User: The target is 3-hydroxylacyl-ACP dehydratase from Myxococcota.

Target sequence: MSEAPPVDAGPPWPPVAELVPHEPPMLLIEAVLDWSPERARISATVRPGSPFVHEGRLEASYCLEYMAQAIAAARGLQVRLSGEPPSMGVLLGSRELRLEVESLAVGDALELVVERVYVEGKLGSYACETWRAGQRVASATINVMSASAEDLAGGEGAQSS

Starting minibinder: MTKEEKKEAYREARLLLQRLLEVAKRNLKNGVWKFDDPEEEKEFAKEAIELAKKYPGQASLLI

Modelled complex:
Amino acid sequence: MSEAPPVDAGPPWPPVAELVPHEPPMLLIEAVLDWSPERARISATVRPGSPFVHEGRLEASYCLEYMAQAIAAARGLQVRLSGEPPSMGVLLGSRELRLEVESLAVGDALELVVERVYVEGKLGSYACETWRAGQRVASATINVMSASAEDLAGGEGAQSS
Amino acid sequence: MTKEEKKEAYREARLLLQRLLEVAKRNLKNGVWKFDDPEEEKEFAKEAIELAKKYPGQASLLI
Repeated sequence: MSEAPPVDAGPPWPPVAELVPHEPPMLLIEAVLDWSPERARISATVRPGSPFVHEGRLEASYCLEYMAQAIAAARGLQVRLSGEPPSMGVLLGSRELRLEVESLAVGDALELVVERVYVEGKLGSYACETWRAGQRVASATINVMSASAEDLAGGEGAQSS
Repeated sequence: MTKEEKKEAYREARLLLQRLLEVAKRNLKNGVWKFDDPEEEKEFAKEAIELAKKYPGQASLLI
């Protein structure tokens, strides 16, 4: 009863740098624009200093990393609000990645929309979209696993049936 | 990190993501990229964790 109330679930939300392990220039996302336990909107801009930009262009398939970081931010805020210990997650794969364009340009303003489809134990699945100027440019279903480094390093699948 | 270490971290993060996307592209059907081999998924996850340990804050594929 002596603890302060949980971090406010409404705006202004914490900076994304406090919500994810990524750091510039690998930190691709910029701000939480909207958030609930089930869905988030996250902003980003295609920057010339991004590790994935080549000659002023970002191949659209790299939107997968932007959407992954948006999930990380949404989950990071959920963890912070719940008071649970921080945890790391990793991308397990994308069951469905669709690209509407071949590439994006430096300066493009993006919105990443991520929606929790389910979370069960350490596993989760998110429906994700990347939007530019009101048009969807990419979408994916991204599967994730919450795990410590020990969990992944000790994952000797032969021990489990 | 030094400028040289950051350059190496970027290269490794880019290469890791590129390899994952190349695997997904092998399974391309009807405009959909798929990554559907659980053992490869585990290996990429392990590599992402190791990259994060080696270059804090500069790994790809983390959530």

Reply: Every structure and binding outcome here is predicted rather than measured.

User: Does A59V make the binder bind the target better?

Reply: No, it is predicted to bind far worse. Binder loop residue A59 only grazes the target's H22, M26 and E65, and with valine there is no reliable bound model. A branched side chain may not fit here. The starting design remains the template.

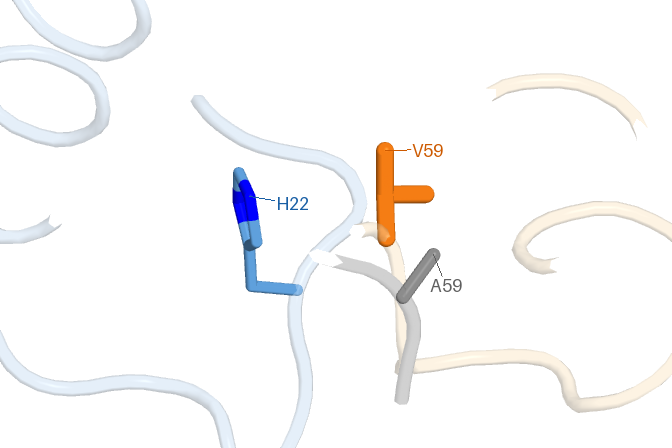
A59V laid onto the earlier pose near target H22, with the old side chain gray, the new one orange and the target blue. Throughout, dashed lines are the polar contacts of just the one model drawn; the discussion ignores those that don't recur across predictions.

User: If we introduce V32H and L61N, should we expect improvement?

Reply: No, expect a steep decline. In the template's loops, V32 touches target E96, while L61 rests against target L91 and makes backbone hydrogen bonds to it and E65. The mutant cannot be placed confidently. Losing hydrophobic leucine is a plausible cause, but either replacement could be responsible.

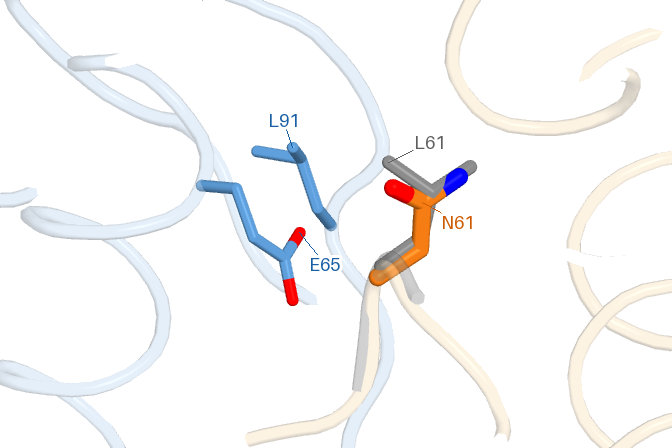
L61N beside target E65 and L91.

User: Does I63V improve binding, or is it a liability?

Reply: It improves predicted binding. The binder's last residue keeps its contacts with target A68, I71, G89, V90 and V144, gives up A72 and L91, and gains a backbone hydrogen bond to R75. The smaller hydrophobic side chain may let the terminus settle more favorably. This mutant becomes the template.

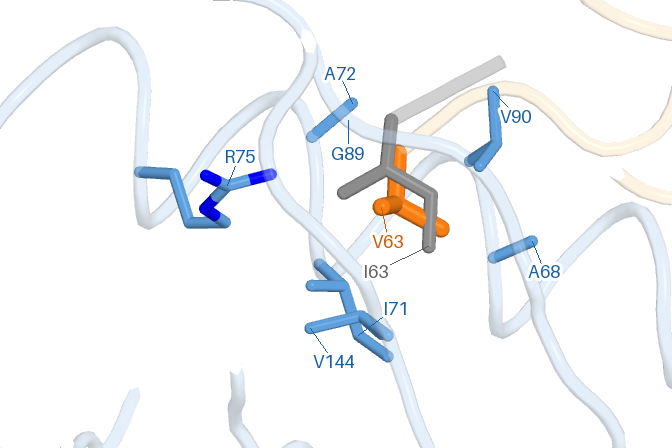
I63V among target A68, I71, A72, R75, G89, V90 and V144.

User: How does predicted affinity change with L62K?

Reply: Predicted affinity falls sharply. L62, in the binder's tail, lies against target M88, whereas the lysine mutant has no convincing bound arrangement. A charged group probably suits that hydrophobic neighbor poorly.

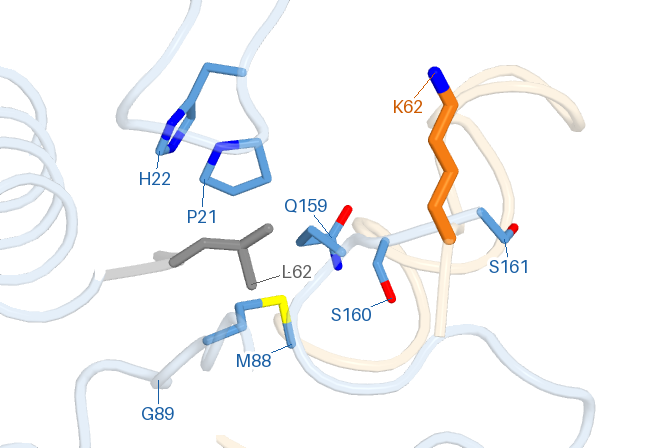
L62K laid onto the earlier pose, near target P21, H22, M88 and G89.

User: Suppose A45Q and L61R are present. Is this a poorer binder?

Reply: Yes, a much poorer one in the prediction. A45, in the binder's second helix, contacts target V90, and binder L61 contacts target L91. Both replacements bring larger, polar groups to a hydrophobic strand, which may explain why no dependable complex emerges.

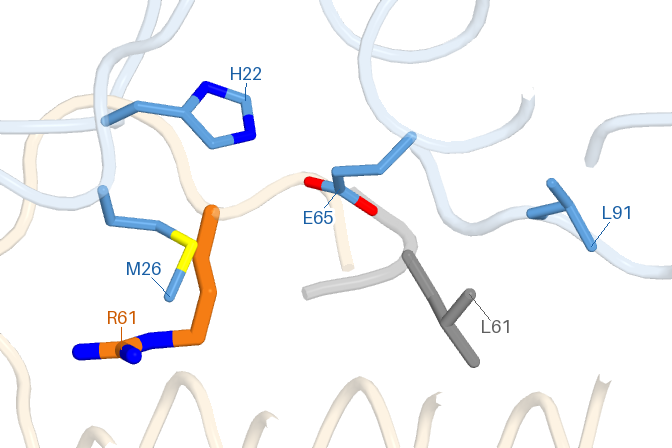
L61R overlaid on the earlier pose, with target H22, M26, E65 and L91.

User: Do G57L and S60K make it bind better?

Reply: No, modelled binding is far worse. In the binder's tail, G57 shares a backbone hydrogen bond with target E23, and S60 brushes target E65. The mutant's placement is uncertain. The loop may need glycine's small size or flexibility, though this pair cannot separate the effects.

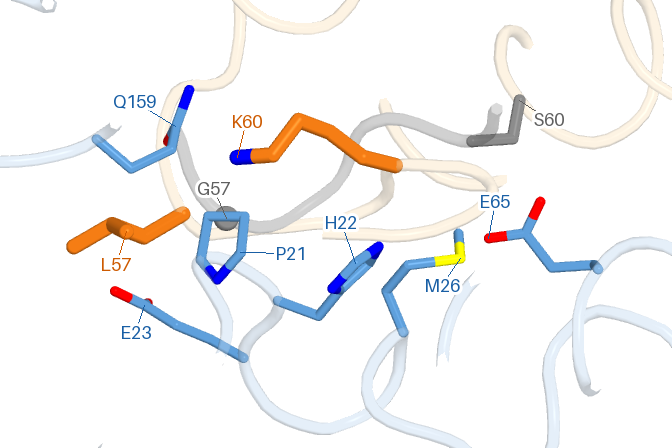
G57L and S60K on the earlier pose, near target P21, H22, E23, M26 and E65.

User: Should we expect the binder to improve with F35L?

Reply: Yes, improvement is expected. This binder loop residue keeps its backbone hydrogen bond with target S94 and trades packing against G93 for a backbone hydrogen bond to R95. Binder E41 picks up the G93 contact. Leucine's smaller bulk may ease the loop against the strand. The template now includes F35L.

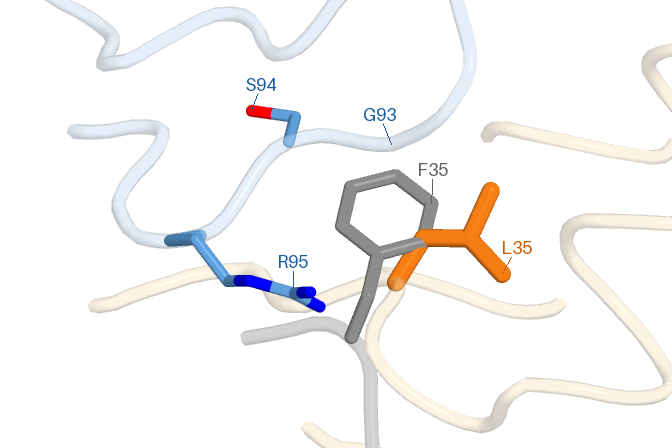
F35L beside target G93, S94 and R95.

User: Are K53L, G57Y and Q58V together a help or a liability?

Reply: They are a major predicted liability. In the binder's second helix, L53 touches target L152 and E156 but lacks lysine's hydrogen bond to the L152 backbone. In the tail, Y57 loses the backbone bond with target E23, and V58 loses glutamine's bonds to target E23 and P24. New contacts elsewhere, including a salt bridge from binder K6 to target E23, apparently cannot compensate.

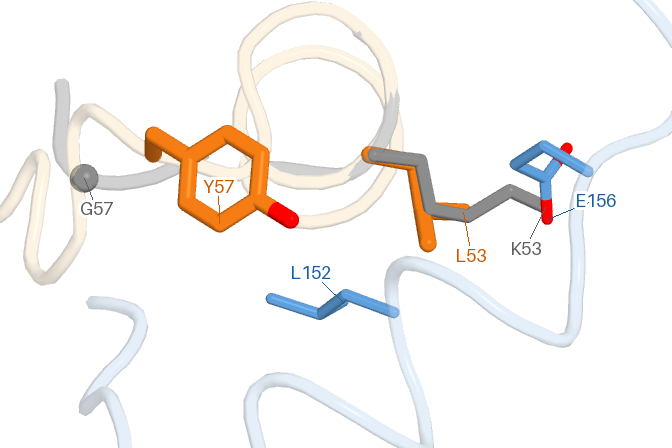
K53L and G57Y, with the old binder laid onto the new pose and target L152 and E156 drawn.

User: Describe the change in predicted affinity from Y10N and W33I.

Reply: Predicted affinity falls. Binder loop residue W33 spans target S61, L97 and L99; isoleucine packs against only L97, although it adds a backbone bond with E96. On the binder's first helix, N10 keeps target P51 and adds P25, while binder E41 loses its salt bridge to target R95. Removing the broad aromatic ring is a likely cause, but it is not isolated.

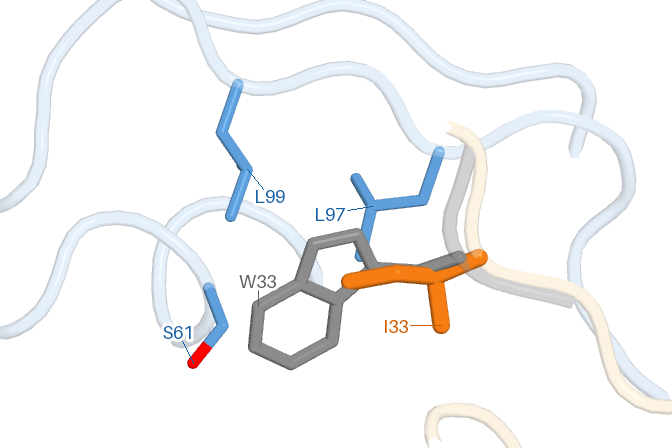
W33I with target S61, L97 and L99.

User: Would V63R make this a poorer binder?

Reply: Yes, a far poorer one is predicted. Binder V63 nestles among target A68, I71, V90 and V144, and arginine leaves no trustworthy pose. This hydrophobic pocket seems unable to take a long, charged side chain.

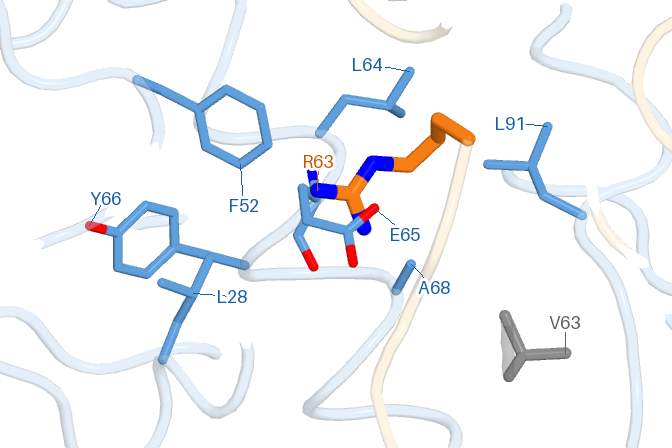
V63R laid onto the earlier pose, among target F52, L64, E65, Y66, A68 and L91.

User: Do V32E, Q58Y and L62I make it bind better?

Reply: Yes, predicted binding goes up. Binder E32 keeps valine's contacts with target E96 and R98 and adds a salt bridge to R98, despite the nearby negative charge of E96. Binder Y58 packs against target E23 instead of hydrogen bonding to it, and still bonds to P24. Binder I62 retains target M88 and gains packing and a backbone bond with H22. No single replacement can take the credit, and all three enter the template.

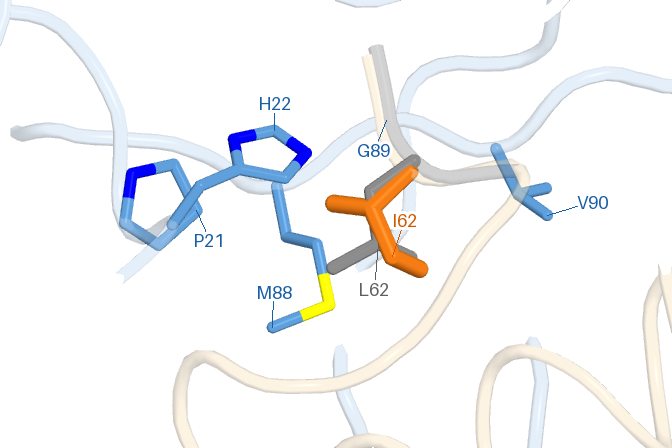
L62I with target P21, H22, M88, G89 and V90.

User: If we introduce G57D, should we expect improvement?

Reply: No, expect a large decline. Binder G57 pairs with the backbone of target E23, but the aspartate mutant has no credible bound structure. Any side chain may strain this turn, and repulsion from E23 could add to the cost.

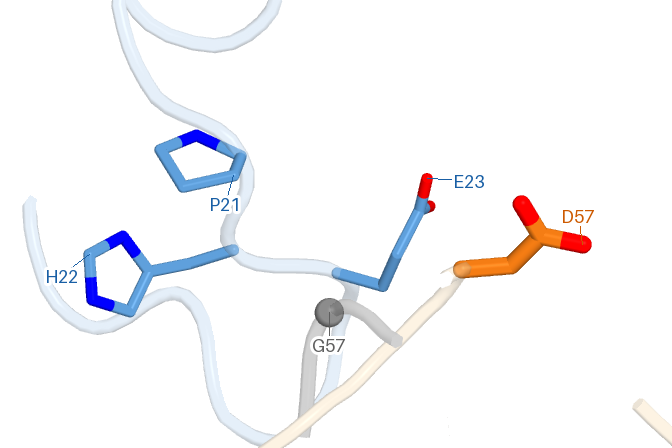
G57D on the earlier pose, beside target P21, H22 and E23.

User: Does L61M improve binding, or is it a liability?

Reply: It is a predicted liability. Binder M61 keeps leucine's backbone bonds to target E65 and L91 and its packing against L91, so the contacts do not explain the decline.

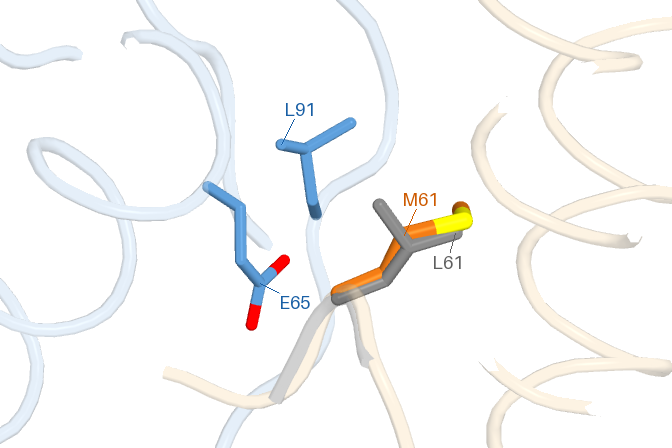
L61M beside target E65 and L91.

User: What happens to predicted affinity with Y10R and E41Q?

Reply: Predicted affinity rises. Binder R10 still lies against target P51 and adds a hydrogen bond to the S50 backbone, a job suited to arginine's long reach. Q41, in the binder's second helix, touches target L92 and G93 just as glutamate does. The new bond may explain the gain, but neither replacement is tested alone. Both join the template.

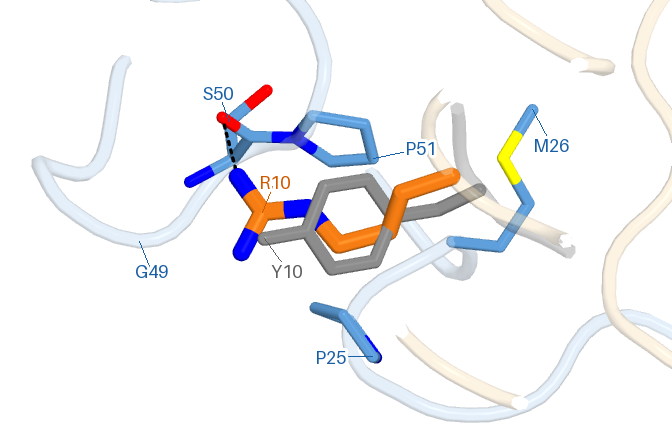
Y10R near target P25, M26, G49, S50 and P51.

User: Suppose K34Q and S60T are present. Does the binder become poorer?

Reply: No, it is predicted to be about as good as before. Binder loop residue Q34 loses lysine's packing and hydrogen bond with target R95, while binder T60 turns a glancing contact with target E65 into a hydrogen bond. These and other gains and losses may cancel. The template is unchanged.

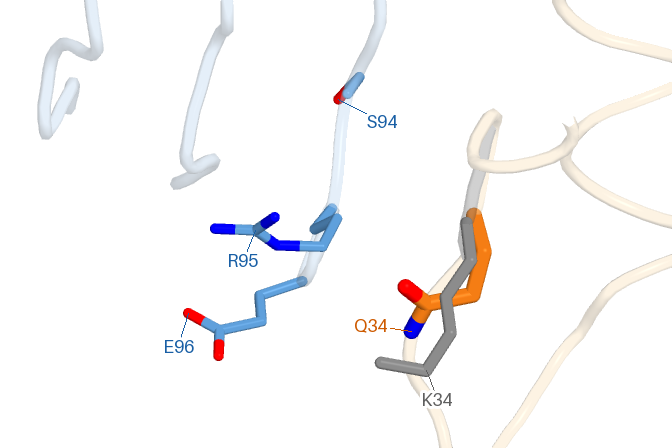
K34Q beside target S94, R95 and E96.

User: Does G57L alone make it bind better?

Reply: No, computed binding is far worse. The template's backbone bond between G57 and target E23 gives way to an uncertain pose. Leucine is therefore damaging even without S60K, supporting the idea that this turn needs glycine.

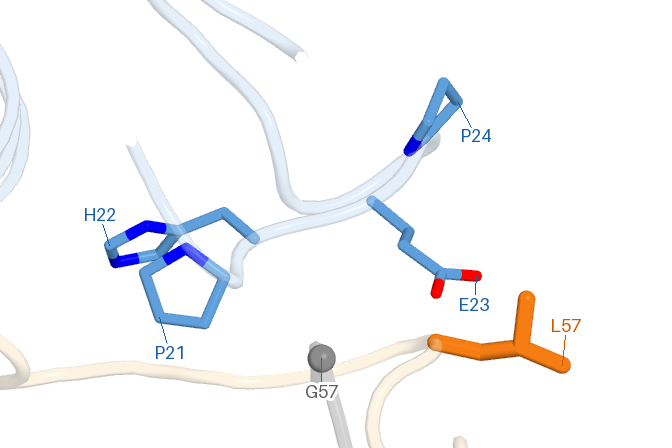
G57L near target P21, H22, E23 and P24.

User: Should we expect improvement from Q41E with L61M?

Reply: No, expect a decline. Binder residue 41 still touches target L92 and G93, and residue 61 keeps target E65 and L91, although binder I49 loses target M88. Since L61M alone is unfavorable in an earlier template, this says little about Q41E.

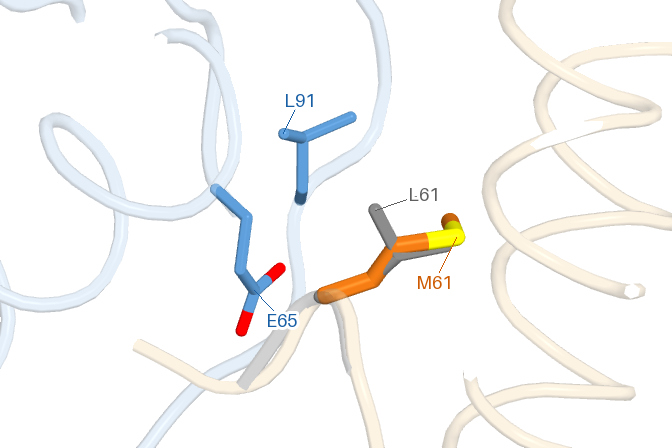
L61M with target E65 and L91.

User: Is G31P an improvement or a liability?

Reply: It is a severe liability in the prediction. Binder loop residue G31 skims target L97 and R98; proline skims E96 instead, and the whole binder shifts. Its first helix rearranges contacts, with R14 losing target F52 and L17 exchanging target Y62 for M26. Proline's rigid backbone probably reshapes the loop.

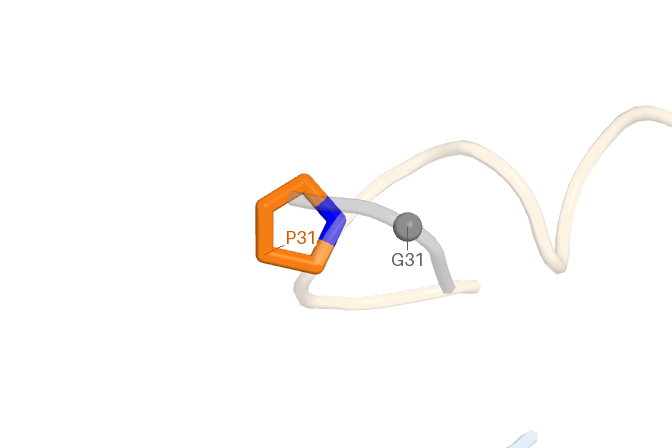
G31P, with the old binder laid onto the new pose and no target residue close enough to draw.

User: Describe the change in predicted affinity from A59Y.

Reply: Predicted affinity drops steeply. Binder A59 sits lightly against target H22, M26 and E65, and tyrosine, like valine, yields no reliable complex. Light contact here apparently does not mean spare room.

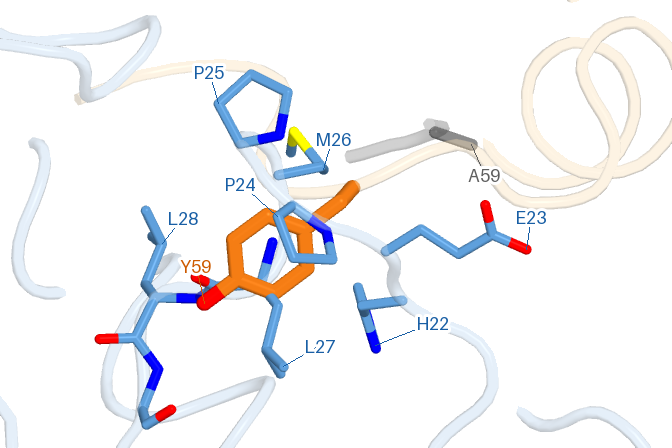
A59Y laid onto the earlier pose, beside target residues H22 through I29.

User: Which design is best overall, and what does this target want from a binder?

Reply: The best carries Y10R, V32E, F35L, E41Q, Q58Y, L62I and I63V. It is predicted to bind far better than the starting design, with a confidently modelled interface.

Final sequence: MTKEEKKEARREARLLLQRLLEVAKRNLKNGEWKLDDPEEQKEFAKEAIELAKKYPGYASLIV

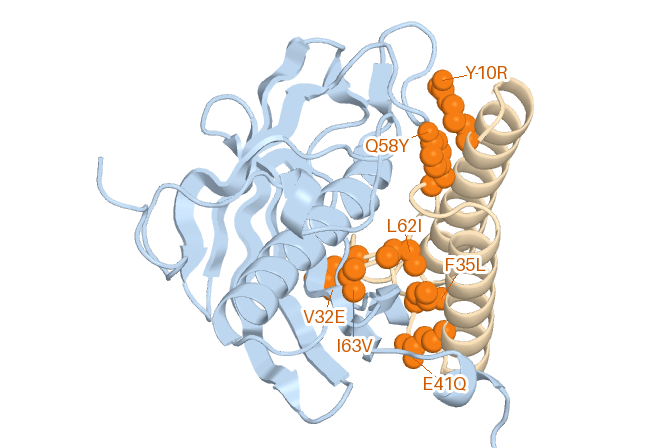
The final complex, with the target pale blue, the binder pale orange and side chains that differ from the start as orange spheres.

The predictions favor a closely fitted hydrophobic tail. Binder L61 and V63 pair through their backbones with target L91 and G89, while binder I62 lies against target H22 and M88. Leucine fares better than methionine at 61, and valine better than isoleucine at 63. Just upstream, the preference is for glycine at 57 and alanine at 59.

In the binder's middle loop, the predictions favor flexible G31, leucine at 35 and probably a large aromatic at 33. The helices supply further packing, with binder L17 and L21 against target Y62 and binder A45 and I49 against target V90, though none of these is tested alone. E32, Y58 and I62 are supported only as a group, as are R10 and Q41; their charged members reach target R98 and the S50 backbone.

The predictions argue against larger side chains at binder positions 57 and 59, proline at 31, positive charge at 62 or 63, and probably polar residues at 61.